A tryptophan sits amid the helical face that an antibody Fv covers on this target, a bacterial hemerythrin family protein. Every structure and binding effect here is computed, not measured.

Target: MLNQPLIWDAKFEIGVEEIDQQHRFFLSLINRLSIELERNDNQKYLLALFSELNAYARFHFISEENIMLRAAYPNLEEHRRQHLELVEQLHAKEWKLRSRSSAEEGGHIVAFLVQWFLVHTSQEDKQFADFLLS

Starting Fv: VH: QVQLQESGPGLVKPSETLSLTCTVSGYSSTLFTLWNWIRQPFGKGLEWMGYIRSSGYKAFNPSLKNRVTISRDTSKNQFSLKLSSVTAADTAVYYCARDDIADGRDYWGQGTTVTVSS VL: DIQMTQSPSSLSASVGDRVTITCRASQDTYNILNWYQQKPGKAPKLLIYYASLLQSGVPSRFSGSGSGTDYTFTISSLQPEDIATYFCQQSTYETSTFGGGTKLEIK

This is the structural model for those sequences.
Amino acid sequence: MLNQPLIWDAKFEIGVEEIDQQHRFFLSLINRLSIELERNDNQKYLLALFSELNAYARFHFISEENIMLRAAYPNLEEHRRQHLELVEQLHAKEWKLRSRSSAEEGGHIVAFLVQWFLVHTSQEDKQFADFLLS
Amino acid sequence: QVQLQESGPGLVKPSETLSLTCTVSGYSSTLFTLWNWIRQPFGKGLEWMGYIRSSGYKAFNPSLKNRVTISRDTSKNQFSLKLSSVTAADTAVYYCARDDIADGRDYWGQGTTVTVSS
Amino acid sequence: DIQMTQSPSSLSASVGDRVTITCRASQDTYNILNWYQQKPGKAPKLLIYYASLLQSGVPSRFSGSGSGTDYTFTISSLQPEDIATYFCQQSTYETSTFGGGTKLEIK
């Protein structure tokens, strides 16, 4: 059993409304992917959801970076590097999903996304929030 | 093929600083790689001490954070632990570990025993 | 900081038995929970990550389950080579915590 839905927690909030709303939607995409991977009965729909998640991740990263740019966040370039690395990992994992289409590959992807989401929000929240308060 | 090896003094006097180095070989890491230190007192459980990410971000066990320093030297493929103001309670086997969260894989060194004694 | 309570602390079982070990977290770990096997004198070995995913090369008799705060590790049919100490670990946020360990012996 891969999942229980990742329920939004106040600890995920960074205090920037636009980013927090986008994180909520991102979390909803992860949850939908997890449900379809557990069902394992519609490969086309699964790949379409993963493509949607990829597109939203790129949008979200640009939006987040623009907010950091507006705030003159000194670690913006390191943040961009982390975002590019995730996009590269998502592309590689999408390729594996197309090639193998197994429950094991799907579970691996969900595990990565959940852990990435939690680490990204808690670490990025801490660093950017600290900068905004300074 | 990834290999980790701990090195450093096996004996440290109380109140001094314990200093260990982990030498890493094998293929390259990502920004999501975590470089961990974990310790285990004889006959007891594992205690996570902290990590440094490939990005430079650091996190520490709250019970140790005032005494622990973790650093990384990418030119030497090494990362290091310093633990200040040691006591006999710091006697343990010390492990370094690489966690590749993107792949769900981890790699551990063999461990090195450090004894804190006069 | 998330505390992990692992039980039992020790366990004795016969070859072929089903073995069950539990970990309870002080708060939701969102399945960012691992199970390790440690044989005497060796470093820990990751068996299960994300609560239920088997690491490559790990025999299928090992499994993990659970969610939220309650997680279970199971050996479906104990083998002689499974004598070890087992640990859970959570890494949900930026810090990590191990359970106290379960020493498994064969009768």

Numbering is sequential along each chain. Binder residues carry VH or VL; unprefixed residues, such as that tryptophan, W116, are the target's.

## Variant 1

Problem: VH F32 rests on E85, L86, Q89, F112 and W116. VL Y30 lies against L6, F12 and L118 and hydrogen-bonds to D9. Are VH F32I and VL Y30D deleterious to binding?

Solution: Yes, severely, in the prediction. The model cannot place the Fv reliably. Both mutations remove a ring from a largely hydrophobic patch, so either could be responsible.

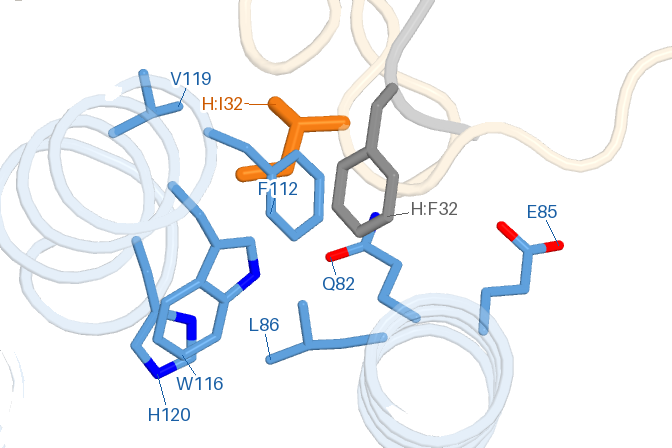
VH F32I near E85, L86, F112 and W116, with the old side chain gray, the new one orange and target residues blue. Throughout, dashed lines are the polar contacts of just the one model drawn; the text goes by what most predictions agree on, which may be fewer bonds.

## Variant 2

Problem: VH Y57 leans on Q123 and Q127, and VL Q27 hydrogen-bonds to K11. Would VH Y57R and VL Q27Y strengthen the grip?

Solution: No, the predicted grip is far weaker. Both new side chains only graze the target, the Fv shifts, and hydrophobic contacts with L86, F112 and V114 disappear.

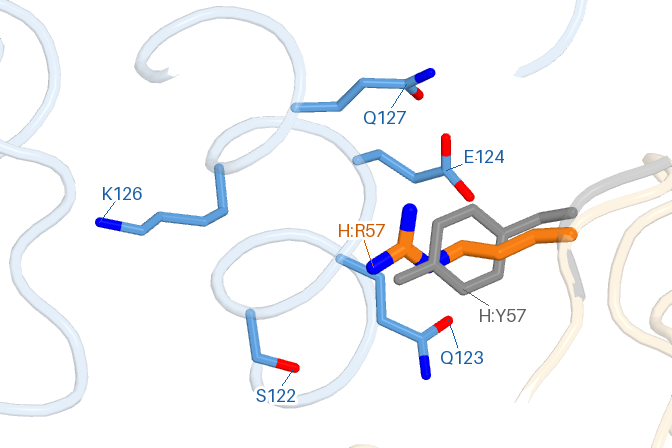
VH Y57R beside Q123, E124 and Q127.

## Variant 3

Problem: VH D103 brushes H108, and VL N31 brushes L2 and N3. Is VH D103H with VL N31L an upgrade or a downgrade?

Solution: A large predicted downgrade, with no dependable binding geometry. Such faint original contacts do not explain it.

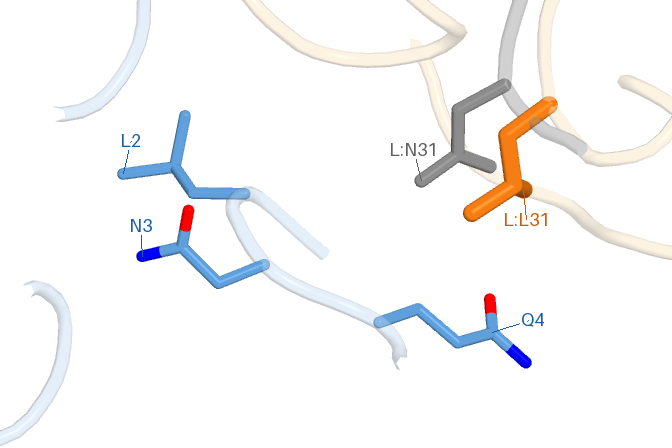
VL N31L beside L2, N3 and Q4.

## Variant 4

Problem: VH Y51 hydrogen-bonds to Q123, while framework residue VL Y49 lies against H108 and hydrogen-bonds to it. Do VH Y51M and VL Y49L improve binding?

Solution: No, modelled binding worsens. The methionine finds no lasting contact, and the leucine hardly reaches H108. Neither can replace a tyrosine hydroxyl, a plausible cause.

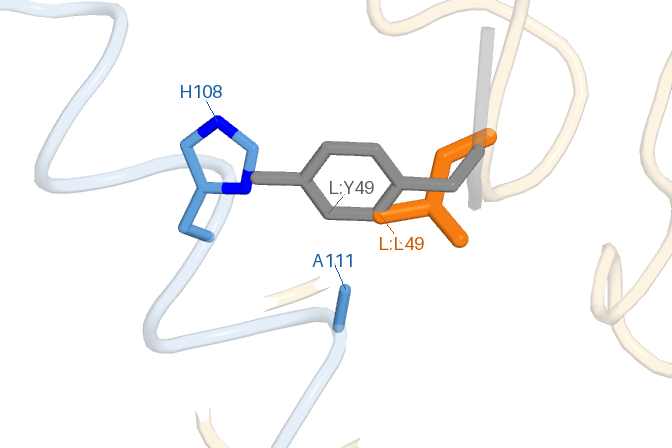
VL Y49L beside H108 and A111.

## Variant 5

Problem: VL S91 only skims Q115. Is VL S91N deleterious to binding?

Solution: No, it is predicted to be advantageous and becomes the running best. The asparagine makes no stable target contact, but VH R53 gains V119, VH I101 gains F112, and the VL Y93 backbone bonds to Q123, while contacts with Q89 and V114 lapse. The benefit seems indirect, perhaps from repositioned loops.

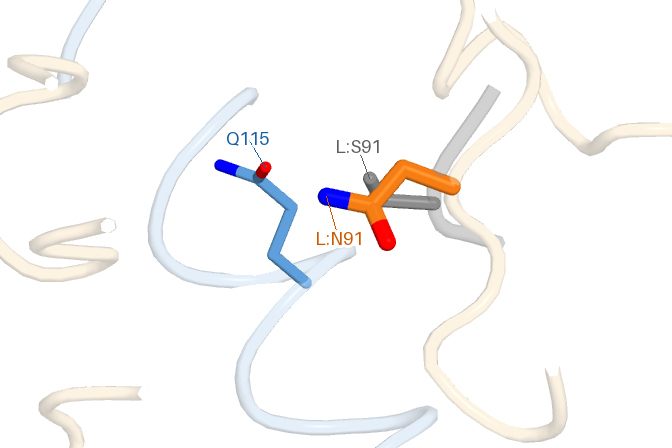
VL S91N beside Q115.

## Variant 6

Problem: VL I32 sits against Q115 and L118. Would VL I32R strengthen the grip?

Solution: No, the computed grip weakens greatly. Arginine keeps both contacts and hydrogen-bonds to Q115, yet the three contacts just gained vanish. A long, charged side chain probably crowds this spot.

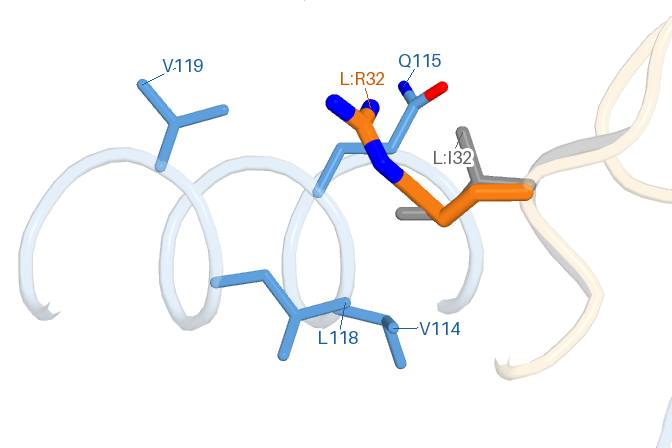
VL I32R among V114, Q115, L118 and V119.

## Variant 7

Problem: VH Y57 leans on Q123 and Q127. Is VH Y57T an upgrade or a downgrade?

Solution: Neither; the prediction is a sideways move, and tyrosine stays. Threonine hydrogen-bonds to E124 and Q127, but VH R53 loses its bond to Q123, so gains and losses may cancel.

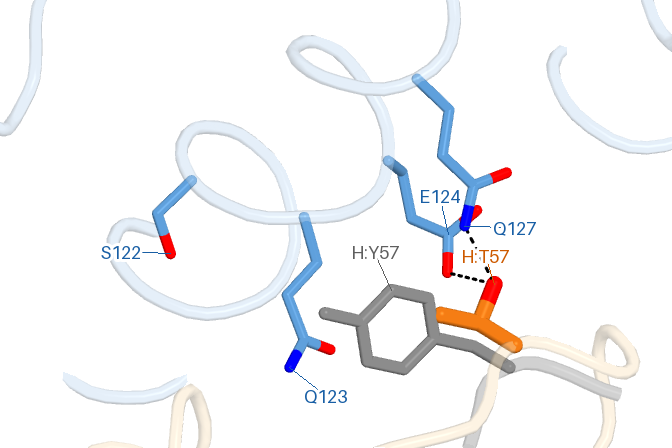
VH Y57T beside Q123, E124 and Q127.

## Variant 8

Problem: VH Y57 meets Q123 and Q127, and VL Y50 covers N3, A111 and V114. Do VH Y57F and VL Y50I improve binding?

Solution: No, predicted binding is far worse, and the Fv's placement is uncertain. Since VH position 57 tolerates threonine, the lost VL ring is the likelier, though unproven, cause.

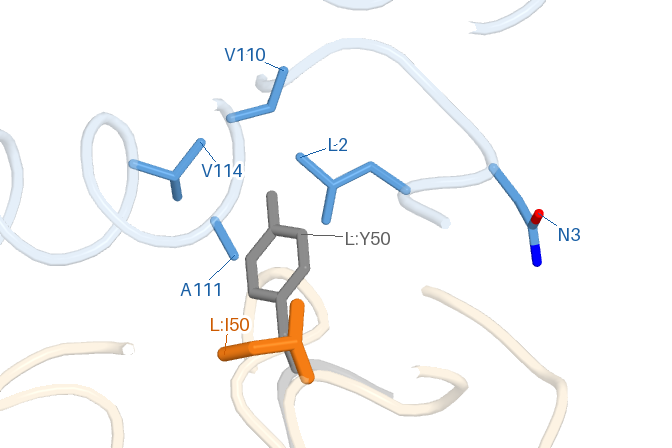
VL Y50I near N3, A111 and V114.

## Variant 9

Problem: VH S55 grazes E78, Q82 and E124, while VL Y49 presses on and bonds to H108. Are VH S55I and VL Y49A deleterious to binding?

Solution: Yes, strongly so in the model. Isoleucine settles against Q82, but alanine cannot hold H108. That loss may matter, as may a greasy side chain among polar neighbours.

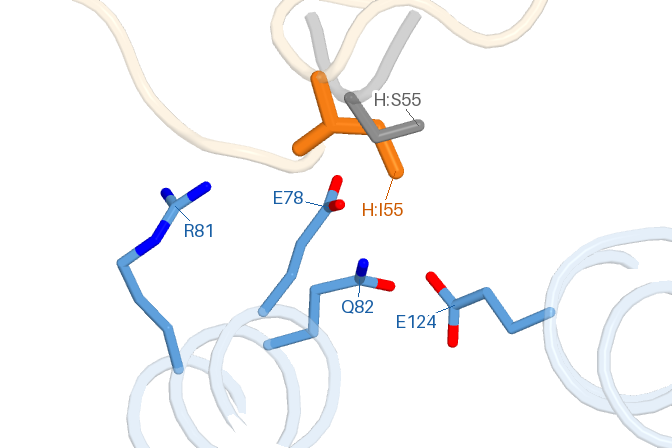
VH S55I near E78, Q82 and E124.

## Variant 10

Problem: VH L31 rests on R81, Q82 and E85, and its backbone bonds to E85. Would VH L31T strengthen the grip?

Solution: No, predicted binding stays roughly where it was, and leucine remains. Threonine gives up R81 but adds a hydrogen bond to E85. This polar patch seems to accept either chemistry.

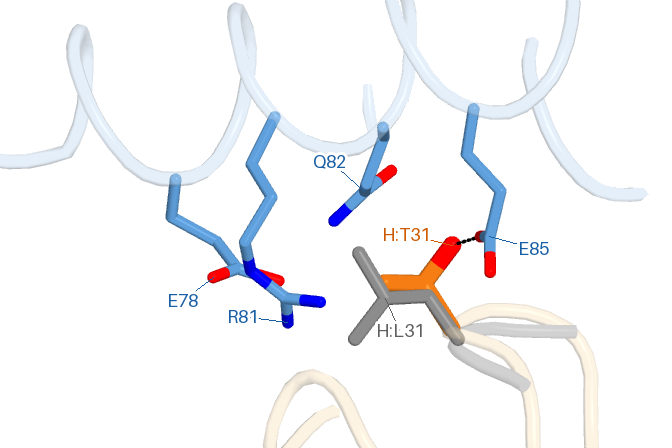
VH L31T beside R81, Q82 and E85.

## Variant 11

Problem: VL Y30 lies against L6, F12 and L118 and bonds to D9. Is VL Y30D alone an upgrade or a downgrade?

Solution: A steep predicted downgrade, again without a trustworthy placement. Aspartate likely fails by putting negative charge beside D9 and leaving the hydrophobic patch uncovered. This could suffice to explain variant 1.

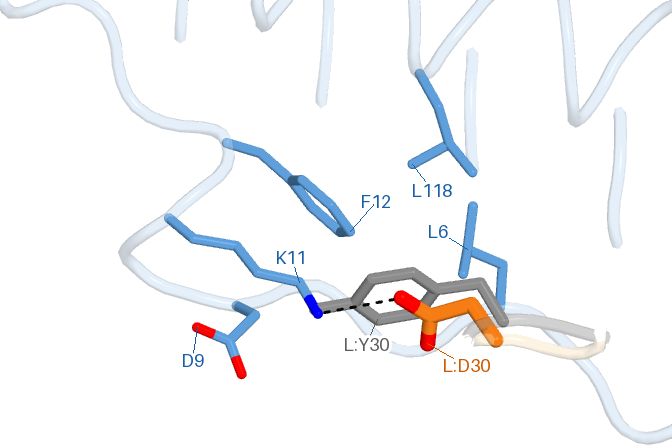
VL Y30D among L6, D9, F12 and L118.

## Variant 12

Problem: VL L53 rests on G107. Does VL L53T improve binding?

Solution: No, computed binding is much worse. Threonine merely skims G107, H108 and A111, and VH contacts with F112 and V119 go. Glycine has no side chain, so reaching it may take leucine's length.

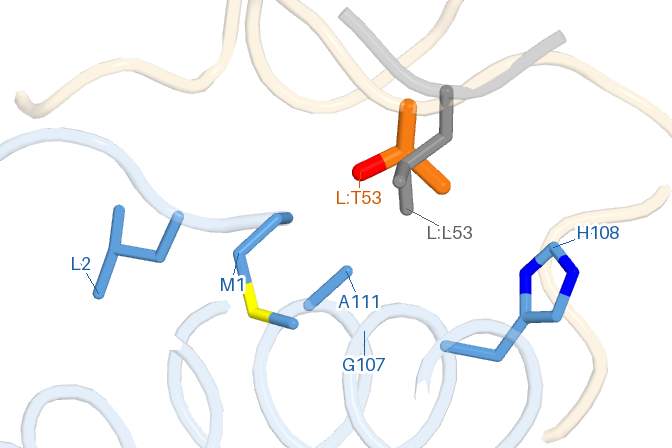
VL L53T near G107, H108 and A111.

## Variant 13

Problem: VH S55 grazes E78, Q82 and E124; VL Y30 touches L6, F12 and L118 and bonds to D9. Are VH S55Q and VL Y30I deleterious to binding?

Solution: Yes, the model finds them deleterious. Glutamine stays marginal, while isoleucine keeps L6 and L118 but loses F12 and D9. Hydrophobic bulk apparently replaces only part of the tyrosine, though the pairing blurs the cause.

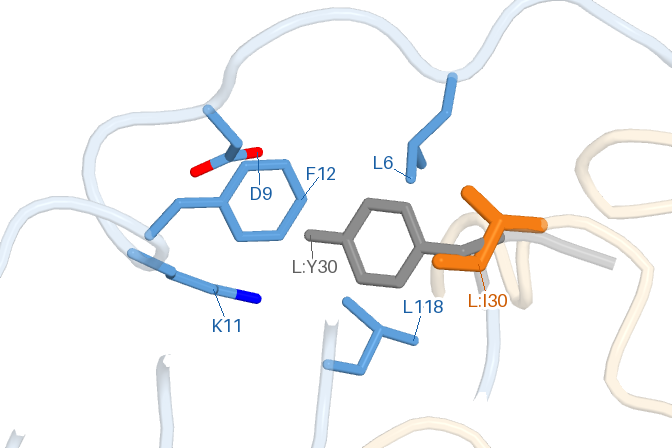
VL Y30I among L6, D9, F12 and L118.

## Variant 14

Problem: VH Y57 leans on Q123 and Q127; VH A102 touches F112 and bonds to K93 through its backbone. Would VH Y57L and VH A102G strengthen the grip?

Solution: No, the expected grip is about the same, and neither is kept. Leucine covers Q123, E124 and Q127. Glycine makes only faint contacts, perhaps offset by a new salt bridge from VH D103 to K93.

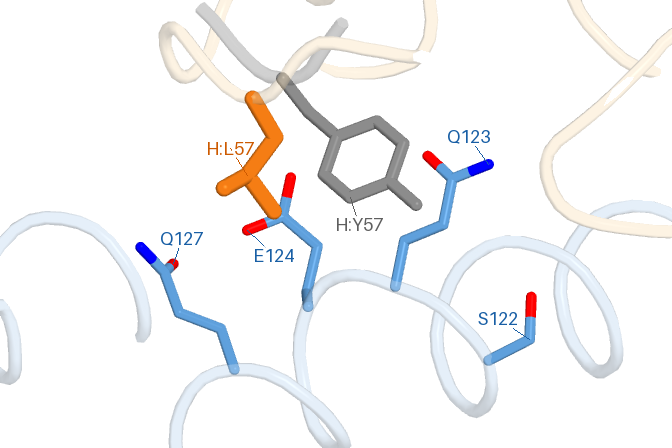
VH Y57L beside Q123, E124 and Q127.

## Variant 15

Problem: Neither VH L34 nor VH G104 touches the target consistently. Is VH L34F with VH G104F an upgrade or a downgrade?

Solution: A predicted upgrade, and both join VL S91N in the running best. VH F34 reaches V119, VH F104 spreads over H108, A111, F112 and Q115, and VH I101 gains W116. The rings probably fill empty space along the helix, although their separate contributions are unknown.

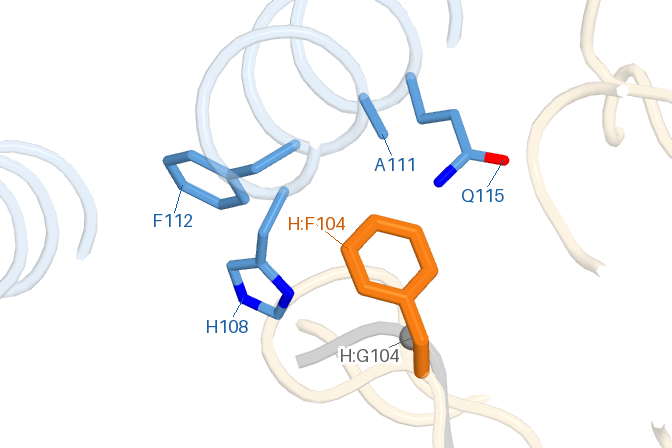
VH G104F beside H108, A111, F112 and Q115.

## Variant 16

Problem: VH F104 covers H108, A111, F112 and Q115, and VL Y50 covers L2, V110, A111 and V114. Do VH F104K and VL Y50L improve binding?

Solution: No, modelled binding is far worse. Lysine offers just a hydrogen bond to Q115, and leucine retains only A111. Both changes plausibly uncover hydrophobic surface.

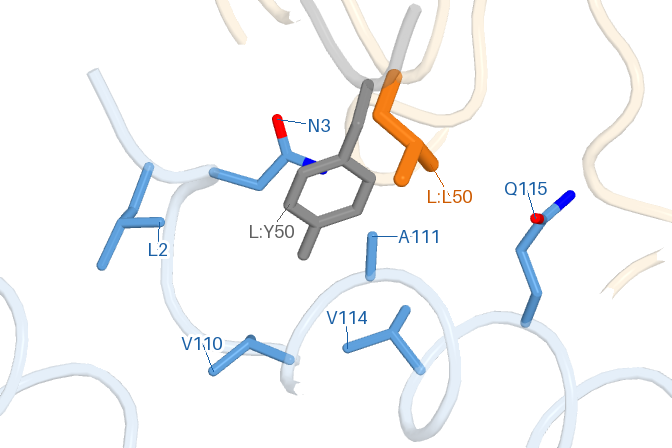
VL Y50L near L2, V110, A111 and V114.

## Variant 17

Problem: VH Y57 now rests on Q123 alone, while VL Y50 spans L2, V110, A111 and V114. Are VH Y57S and VL Y50L deleterious to binding?

Solution: Yes, heavily, by prediction. Serine hardly meets Q123, and leucine again holds only A111. Losing the VL ring is the common thread with variants 8 and 16, though it is never tested alone.

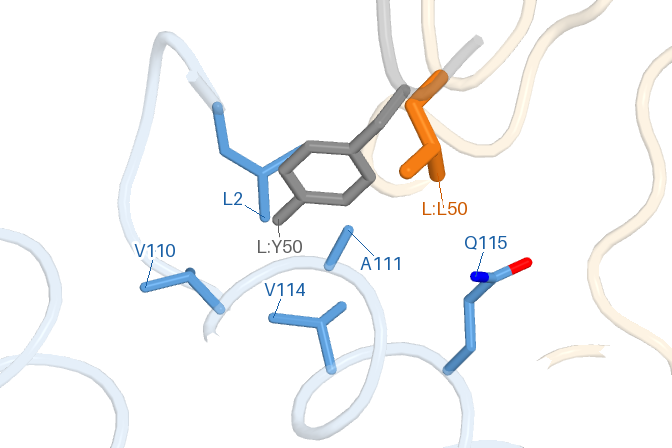
VL Y50L beside V110, A111, V114 and Q115.

## What the target wants

The best design overall is variant 15, carrying VL S91N, VH L34F and VH G104F. It is predicted to bind far better than the start, with a confidently modelled interface.

Final Fv: VH: QVQLQESGPGLVKPSETLSLTCTVSGYSSTLFTFWNWIRQPFGKGLEWMGYIRSSGYKAFNPSLKNRVTISRDTSKNQFSLKLSSVTAADTAVYYCARDDIADFRDYWGQGTTVTVSS VL: DIQMTQSPSSLSASVGDRVTITCRASQDTYNILNWYQQKPGKAPKLLIYYASLLQSGVPSRFSGSGSGTDYTFTISSLQPEDIATYFCQQNTYETSTFGGGTKLEIK

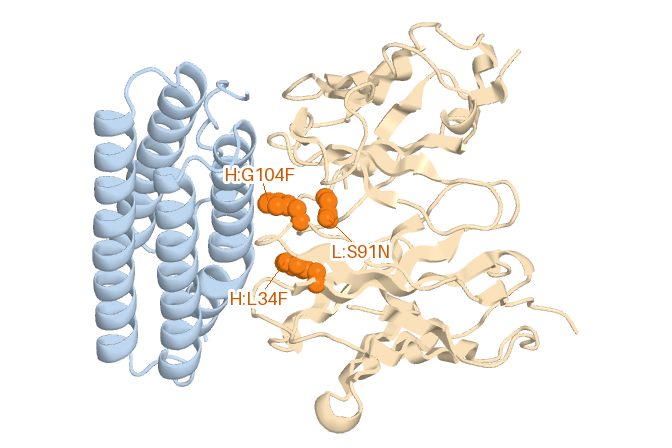
The final complex, with the target pale blue, the binder pale orange and the mutated side chains as orange spheres.

The predictions favor broad aromatic coverage of the helix running from G107 to V119. VH F32 sits on F112 and W116, the jointly introduced VH F34 and VH F104 cover V119 and the surface around A111, and VL Y50 covers V110 and V114. Single mutations support tyrosine at VL 30, where a ring and hydroxyl suit F12 and D9, along with isoleucine at VL 32, leucine at VL 53 and, indirectly, asparagine at VL 91.

Paired mutations suggest keeping VL Y49 and VH Y51 for their hydrogen bonds to H108 and Q123. VH positions 31 and 57, facing polar surface, accept threonine at little predicted cost. The predictions disfavor charge at VL 30 or VL 32, a shorter polar side chain at VL 53, and trading the VL tyrosines for aliphatic residues.